# A helical minibinder against a bacterial DUF1353 protein

We began with a 65-residue minibinder that laid two helices against its target, a bacterial DUF1353 domain-containing protein.

Starting binder: SQEERDKNEYEYLRNMYLFFKKEYFYLKNNPDGGLTKEDVEALYKAYIFFKKEYKKHIKYLKAKQ

Target: MGNGIFSGNPKTEWLSDKGSDRDMRVLDAFWYIDPAGRRWDAPAGTIINGASIPRTLWSSVGSPYTGDYRRAALVHDAAMGKEGIRRADADTMFYYACLAGGCSLLQAKMLYAGVRVGAWASNTQVLSMDPAAQLPDGYRLPGQQSPRELEVRARYTVIANQLMATSDNFADIERVVNKNLGTPPGP

The predicted pose of the binder on its target:
């Protein structure tokens, strides 16, 4: 069982002098072929921003711009910008892409939990119909979190704790995450 | 390279360890953070698990010197 293959090393540039200092542009076409043979493209010009994993979790999982999962984060961000992509498929691809990029099994499991919590948080935010309940509590000082951040972190922590005892079989990993977050919706 | 991967794994484990440590002690000292007793216990278990993984990786790195 291979973890798939990347096209190589990506070429990107920061966009800090054009606005957000966290955005990057893909300069040359970049792609990943997953273990099932599916190709995941990040065409030249694609903008990536690391939004796949909630920022409140970046102190644990690491920034998407460094480390062994950088290429996985690139193709996952690109997939999130495309119509007709099932989020569940992209999240499954992300797990294998993390491994292909050099992440340990432990790290890949925790990163998978991160993108799944990210999808869950977006859907939960959409399903919350009370605008006042979605308002920020104001800026929090370092070490303080809004009620929403606490919920995201709590869900992630429970899943991480269970994944510590879960086998390296992806079906088992996915089952644990689905039990905590529900099955992801279709397109 | 293996040296680069070992460095990245060190940074990852350090980040996970410090994240769960910070969250556990913060909530231990601030109990109205919106988490249940069970959530705080899970946080403690994660803190201890990653502390162990981090220390194990440090021993691995020292053995390679």
């Amino acid at each position: 069982m291979g973890n798939g293959i990347f096209s190589g090393n990506p070429k990107t540039e920061w966009l800090s002098d054009k606005g957000s200092d966290r955005d990057m542009r893909v300069l040359d076409a970049f792609w990943y072929i997953d273990p099932a043979g599916r190709r995941w493209d990040a065409p030249a010009g694609t903008i990536i921003n690391g939004a796949s994993i909630p920022r409140t979790l970046w102190s644990s999982v690491g920034s998407p711009y460094t480390g062994d999962y950088r290429r996985a984060a690139l193709v996952h961000d690109a997939a999130m910008g495309k119509e007709g992509i099932r989020r569940a498929d992209a999240d499954t691809m992300f797990y294998y892409a993390c491994l292909a990029g050099g992440c340990s099994l432990l790290q890949a499991k925790m990163l998978y939990a991160g993108v799944r919590v990210g999808a869950w948080a977006s859907n939960t935010q959409v399903l919350s119909m009370d605008p006042a309940a979605q308002l920020p509590d104001g800026y929090r000082l370092p070490g303080q979190q809004s009620p929403r951040e606490l919920e995201v972190r709590a869900r992630y922590t429970v899943i991480a704790n269970q994944l510590m005892a879960t086998s390296d079989n992806f079906a088992d990993i996915e089952r644990v995450v689905n039990k905590n977050l529900g099955t992801p919706p279709g397109p | 390279s293996q040296e680069e991967r070992d460095k990245n794994e060190y940074e990852y484990l350090r980040n996970m360890y410090l994240f769960f440590k910070k969250e556990y002690f913060y909530l231990k000292n601030n109990p109205d953070g919106g988490l249940t007793k069970e959530d705080v216990e899970a946080l403690y278990k994660a803190y201890i698990f990653f502390k162990k993984e981090y220390k194990k990786h440090i021993k691995y790195l020292k053995a390679k010197q």

The binder's first helix ran from target Asp68, past Gln107 and Met110, to Arg153, while the second rested on target Leu106, Asn161 and Met164. Every structure here was computed, and every verdict on binding came from a prediction rather than a measurement. Each trial edited the best design so far, which we'll call the template.

## Trial 1: Y12V

Let's start in the first helix, where Y12V replaced a tyrosine lying against target Gln107. The edit was expected to reduce affinity. The variant could not be placed reliably on the target, so we can only infer that valine was too short to stand in for the ring.

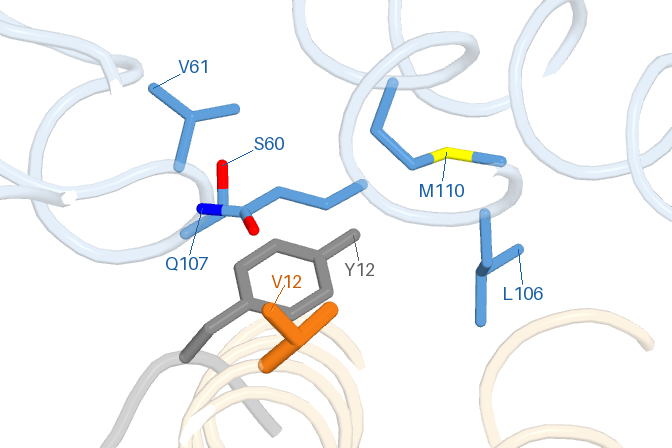
Y12V near target Leu106, Gln107 and Met110, with the old side chain gray, the new one orange and target residues blue. In every panel, a dashed line is a polar contact in that particular model; the discussion ignores those that don't recur across predictions.

## Trial 2: F20Y

F20Y added a hydroxyl to a ring resting on target Thr157. This was expected to enhance affinity greatly, and the variant became the template. Tyr20 kept the packing and hydrogen-bonded to Thr157, while binder Ala42 and Ala46 gained backbone hydrogen bonds to target Asn161. Threonine offers both a methyl and a hydroxyl, which probably suited tyrosine.

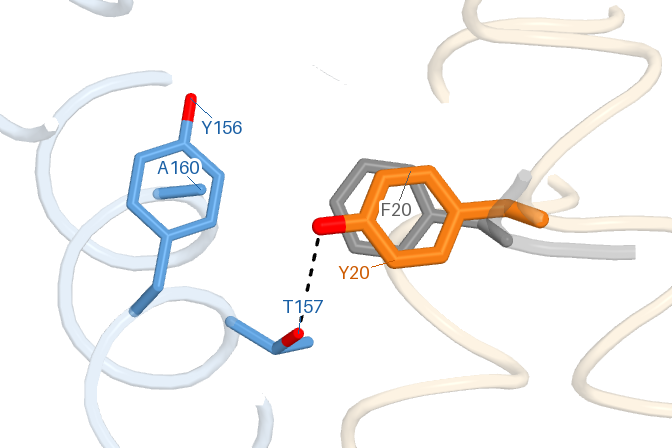
F20Y beside target Tyr156, Thr157 and Ala160.

## Trial 3: N8E

Binder Asn8 hydrogen-bonded to target Asp68, and N8E put an acid in its place. A large reduction in affinity was expected. Glu8 still touched Asp68, but the hydrogen bond had given way to neighboring negative charges, which presumably repelled each other.

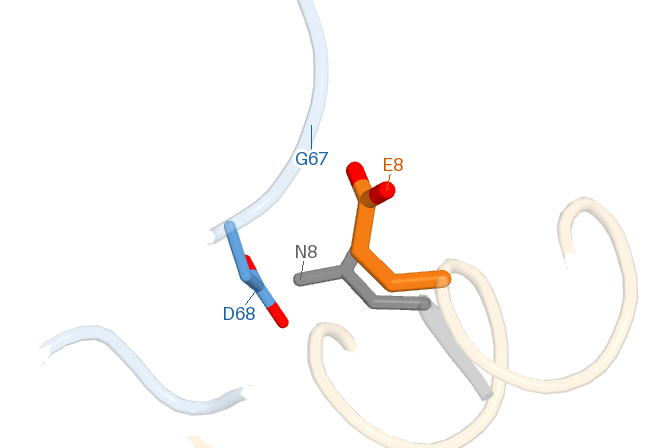
N8E beside target Gly67 and Asp68.

## Trial 4: L27Y

Next, L27Y replaced a first-helix leucine with no lasting target contact. Expected to enhance affinity, it joined the template. Tyr27 reached target Pro142 and Leu150 and hydrogen-bonded to the Gly143 backbone. That hold on the target's loop apparently outweighed the loss, in this model, of binder Tyr20's hydrogen bond.

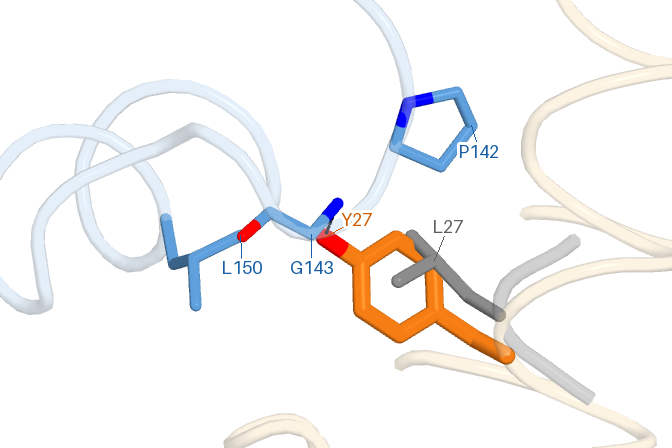
L27Y with target Pro142, Gly143 and Leu150.

## Trial 5: K22M

K22M removed the charge from a first-helix side chain leaning on target Pro142. Predicted affinity hardly moved, so the template kept its lysine. Methionine made the same contact, suggesting that either flexible chain could serve.

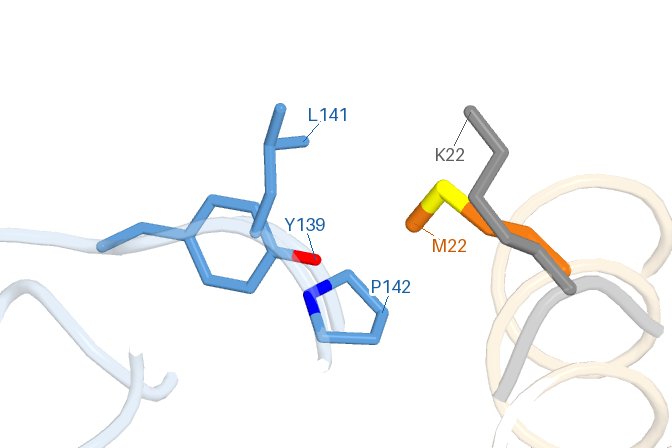
K22M near target Tyr139, Leu141 and Pro142.

## Trial 6: Y26E

One turn along, Y26E replaced a ring lying across target Pro142 and Gly143. This was expected to reduce affinity. Glutamate found no stable partner, and binder Lys22 and Tyr27 lost their packing on target Pro142 and Leu150, respectively. The flat ring had probably helped seat this end of the helix.

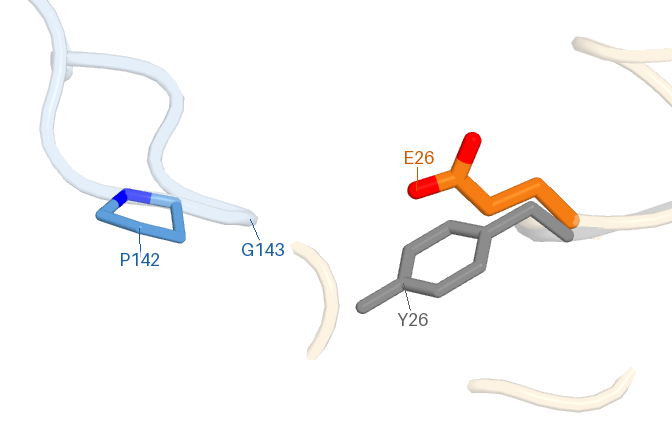
Y26E beside target Pro142 and Gly143.

## Trial 7: R5Y+E23Q

R5Y+E23Q changed an arginine touching target Gly102 and a glutamate salt-bridged to target Arg153. Together, they were expected to reduce affinity. Tyr5 touched target Gly102 and Ser104, while Gln23 met Pro142 and hydrogen-bonded to Arg153. Losing the salt bridge was a plausible cause, but other contacts also disappeared, and neither edit was tried alone.

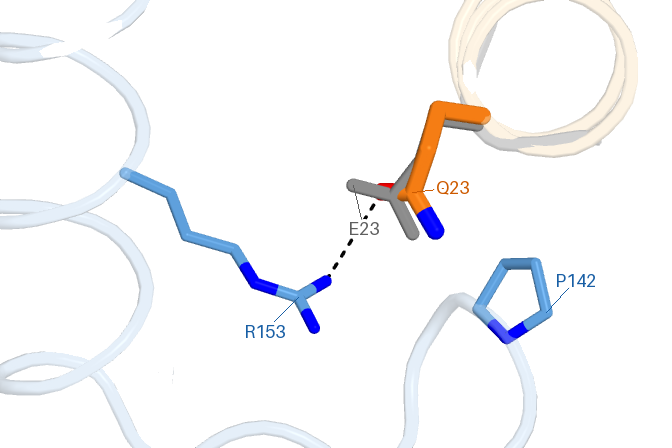
E23Q with target Pro142 and Arg153.

## Trial 8: G34W

Now to the binder's loop, where G34W replaced a glycine that grazed target Leu150. Reduced affinity was the prediction. Yet tryptophan packed against target Pro147 and Leu150, and binder Glu23 gained a hydrogen bond to target Tyr139. These contacts didn't explain the result; perhaps the turn needed glycine's flexibility.

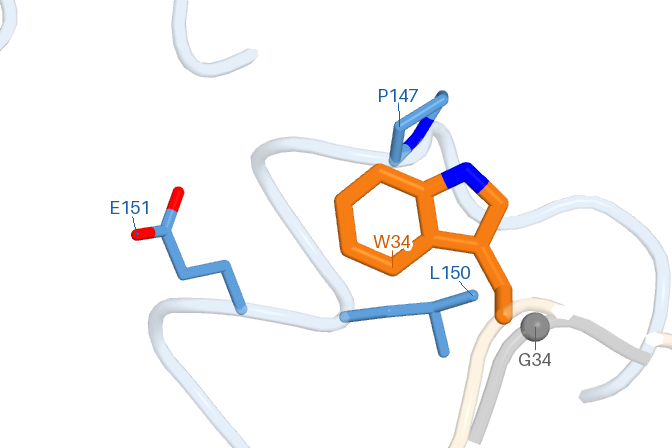
G34W near target Pro147, Leu150 and Glu151.

## Trial 9: E4R+Y12F

Back in the first helix, E4R+Y12F changed a glutamate with no regular target partner and the tyrosine on target Gln107. The pair was expected to enhance affinity, and both edits entered the template. Arg4 formed a salt bridge with target Asp68 and a hydrogen bond to the Gly101 backbone. Phe12 nestled against target Leu106, Gln107 and Met110, and binder Asn8 redirected its hydrogen bonding to Gln107 and the Asp68 backbone. Charge pairing, nonpolar packing or both could have helped.

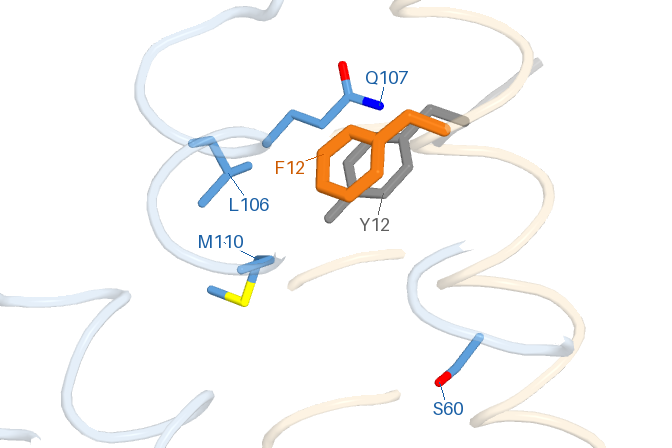
Y12F among target Ser60, Leu106, Gln107 and Met110.

## Trial 10: F50N

On the second helix, F50N replaced a ring touching target Met110 and Met164. Affinity was expected to stay about level, and the template stood. Asparagine only brushed Met164, so the ring's packing seemed dispensable.

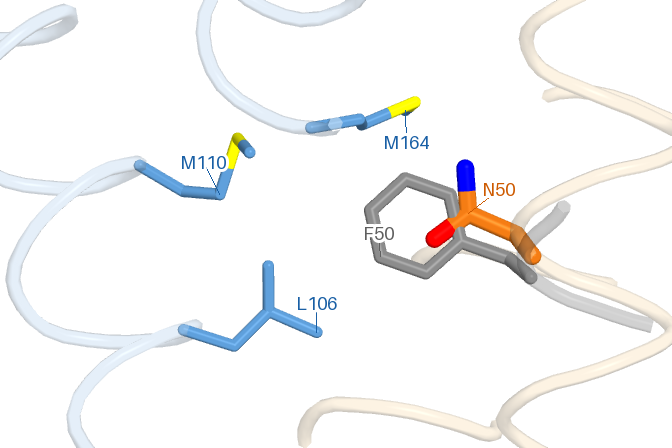
F50N near target Leu106, Met110 and Met164.

## Trial 11: F49R

Next door, F49R replaced a ring lying on target Leu106 and Met164. With no real change in affinity predicted, the edit was left behind. Arginine kept the Met164 contact and hydrogen-bonded to target Asn161, possibly making up for lost packing.

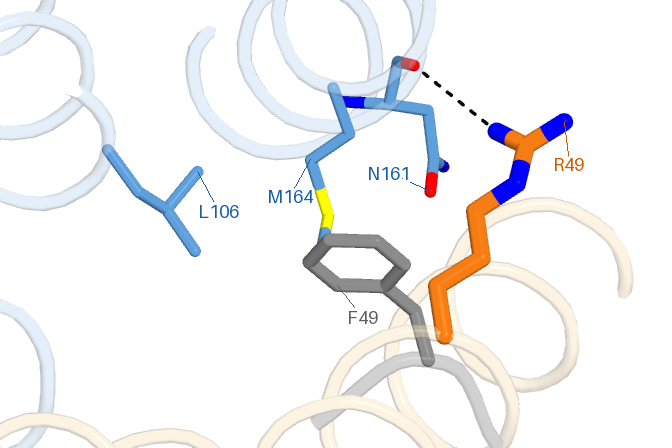
F49R with target Leu106, Asn161 and Met164.

## Trial 12: D39V

D39V swapped a second-helix aspartate, scarcely touching target Ala154, for a nonpolar side chain. Expected affinity was much the same, and the template was retained. Valine settled against Ala154, but binder Ala46 lost its backbone hydrogen bond to target Asn161, perhaps an even trade.

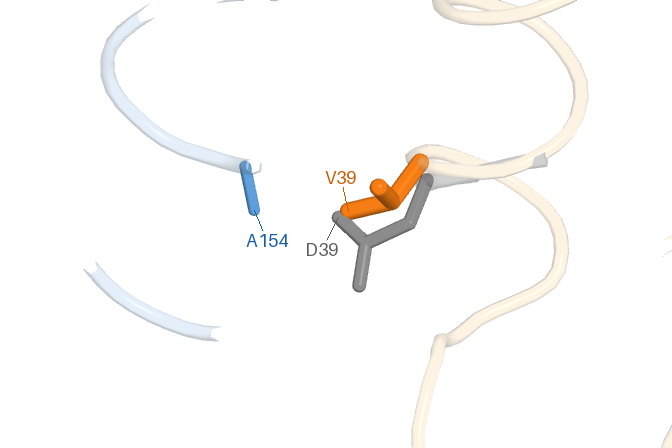
D39V beside target Ala154.

## Trial 13: R4Y+N8F

R4Y+N8F put rings in place of the residues bonding to target Asp68, Gly101 and Gln107. This left predicted affinity essentially unchanged, and neither edit was kept. Tyr4 made no persistent contact, while Phe8 lay against target Gly67 and Asp68. New packing may have offset the missing polar bonds.

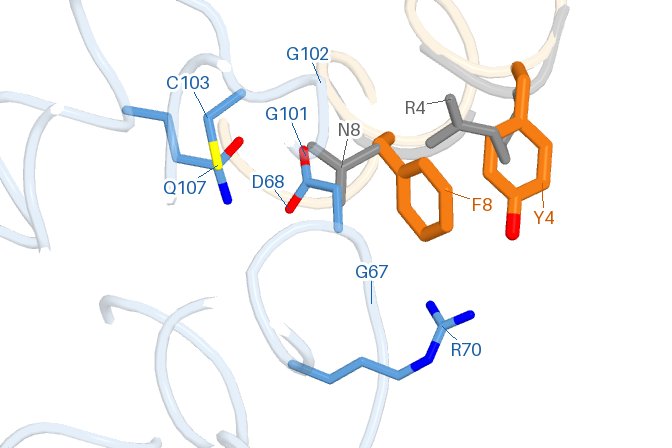
R4Y+N8F near target Gly67, Asp68, Gly101 and Gln107.

## Trial 14: L13N

L13N replaced a first-helix leucine that only skimmed target Leu106. The edit was expected to reduce affinity. Asparagine skimmed it too, while binder Glu9 lost its hydrogen bond to target Ser104 and binder Phe19 reached target Tyr139. The cost may have been indirect, since asparagine supports a helix less well than leucine.

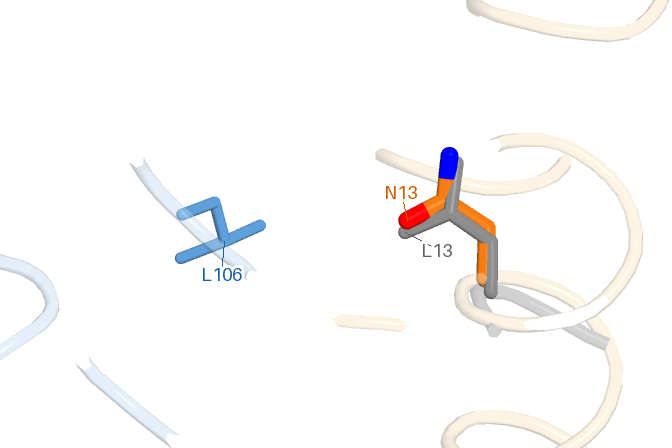
L13N beside target Leu106.

## Trial 15: F12S+Y20V

F12S+Y20V removed both the ring on target Leu106, Gln107 and Met110 and the tyrosine bonded to target Thr157. These edits were expected to reduce affinity sharply. No dependable binding arrangement emerged. The small replacements probably left both patches uncovered, though we can't apportion the loss.

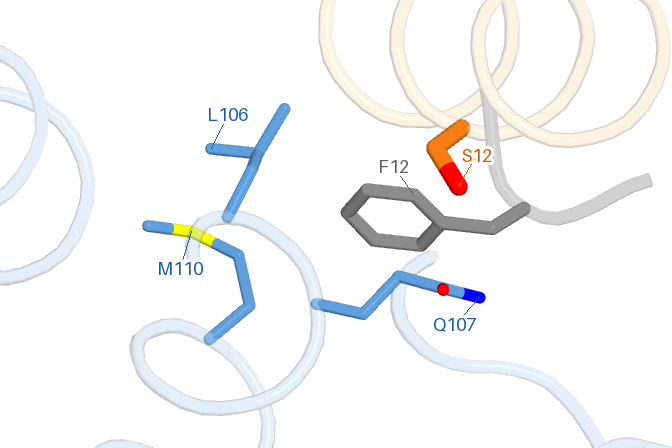
F12S with target Leu106, Gln107 and Met110.

## What this target wants from a binder

The best design carried E4R+Y12F+F20Y+L27Y, a set expected to enhance affinity greatly over the start.

Final binder: SQERRDKNEYEFLRNMYLFYKKEYFYYKNNPDGGLTKEDVEALYKAYIFFKKEYKKHIKYLKAKQ

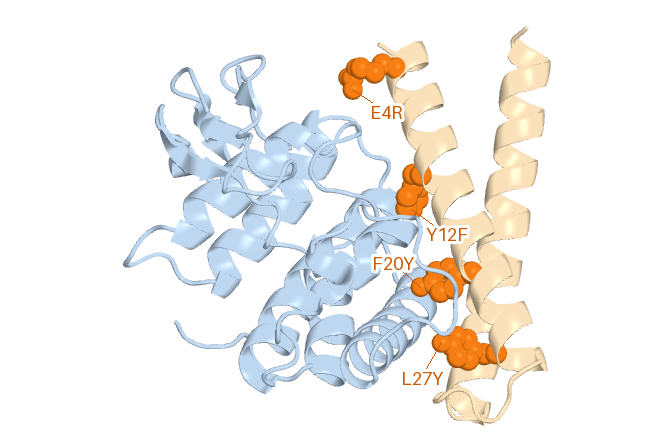
The final complex, with the target pale blue, the binder pale orange and side chains differing from the start as orange spheres.

The predictions favored aromatic side chains along the binder's first helix: a ring at position 12 for the target's Leu106, Gln107 and Met110 patch, tyrosine at 20 for target Thr157, and tyrosines at 26 and 27 for the target's Pro142 and Gly143 loop.

The best design also paired binder Glu23 with target Arg153 and binder Arg4 with target Asp68, although neither bridge was tested alone, and Arg4 could be replaced together with Asn8. On the second helix, positions 39, 49 and 50 each tolerated a change of chemistry.

As for what to avoid in the binder, the predictions went against acids at 8 and 26, small side chains at 12, asparagine at 13, and tryptophan in place of the loop's Gly34.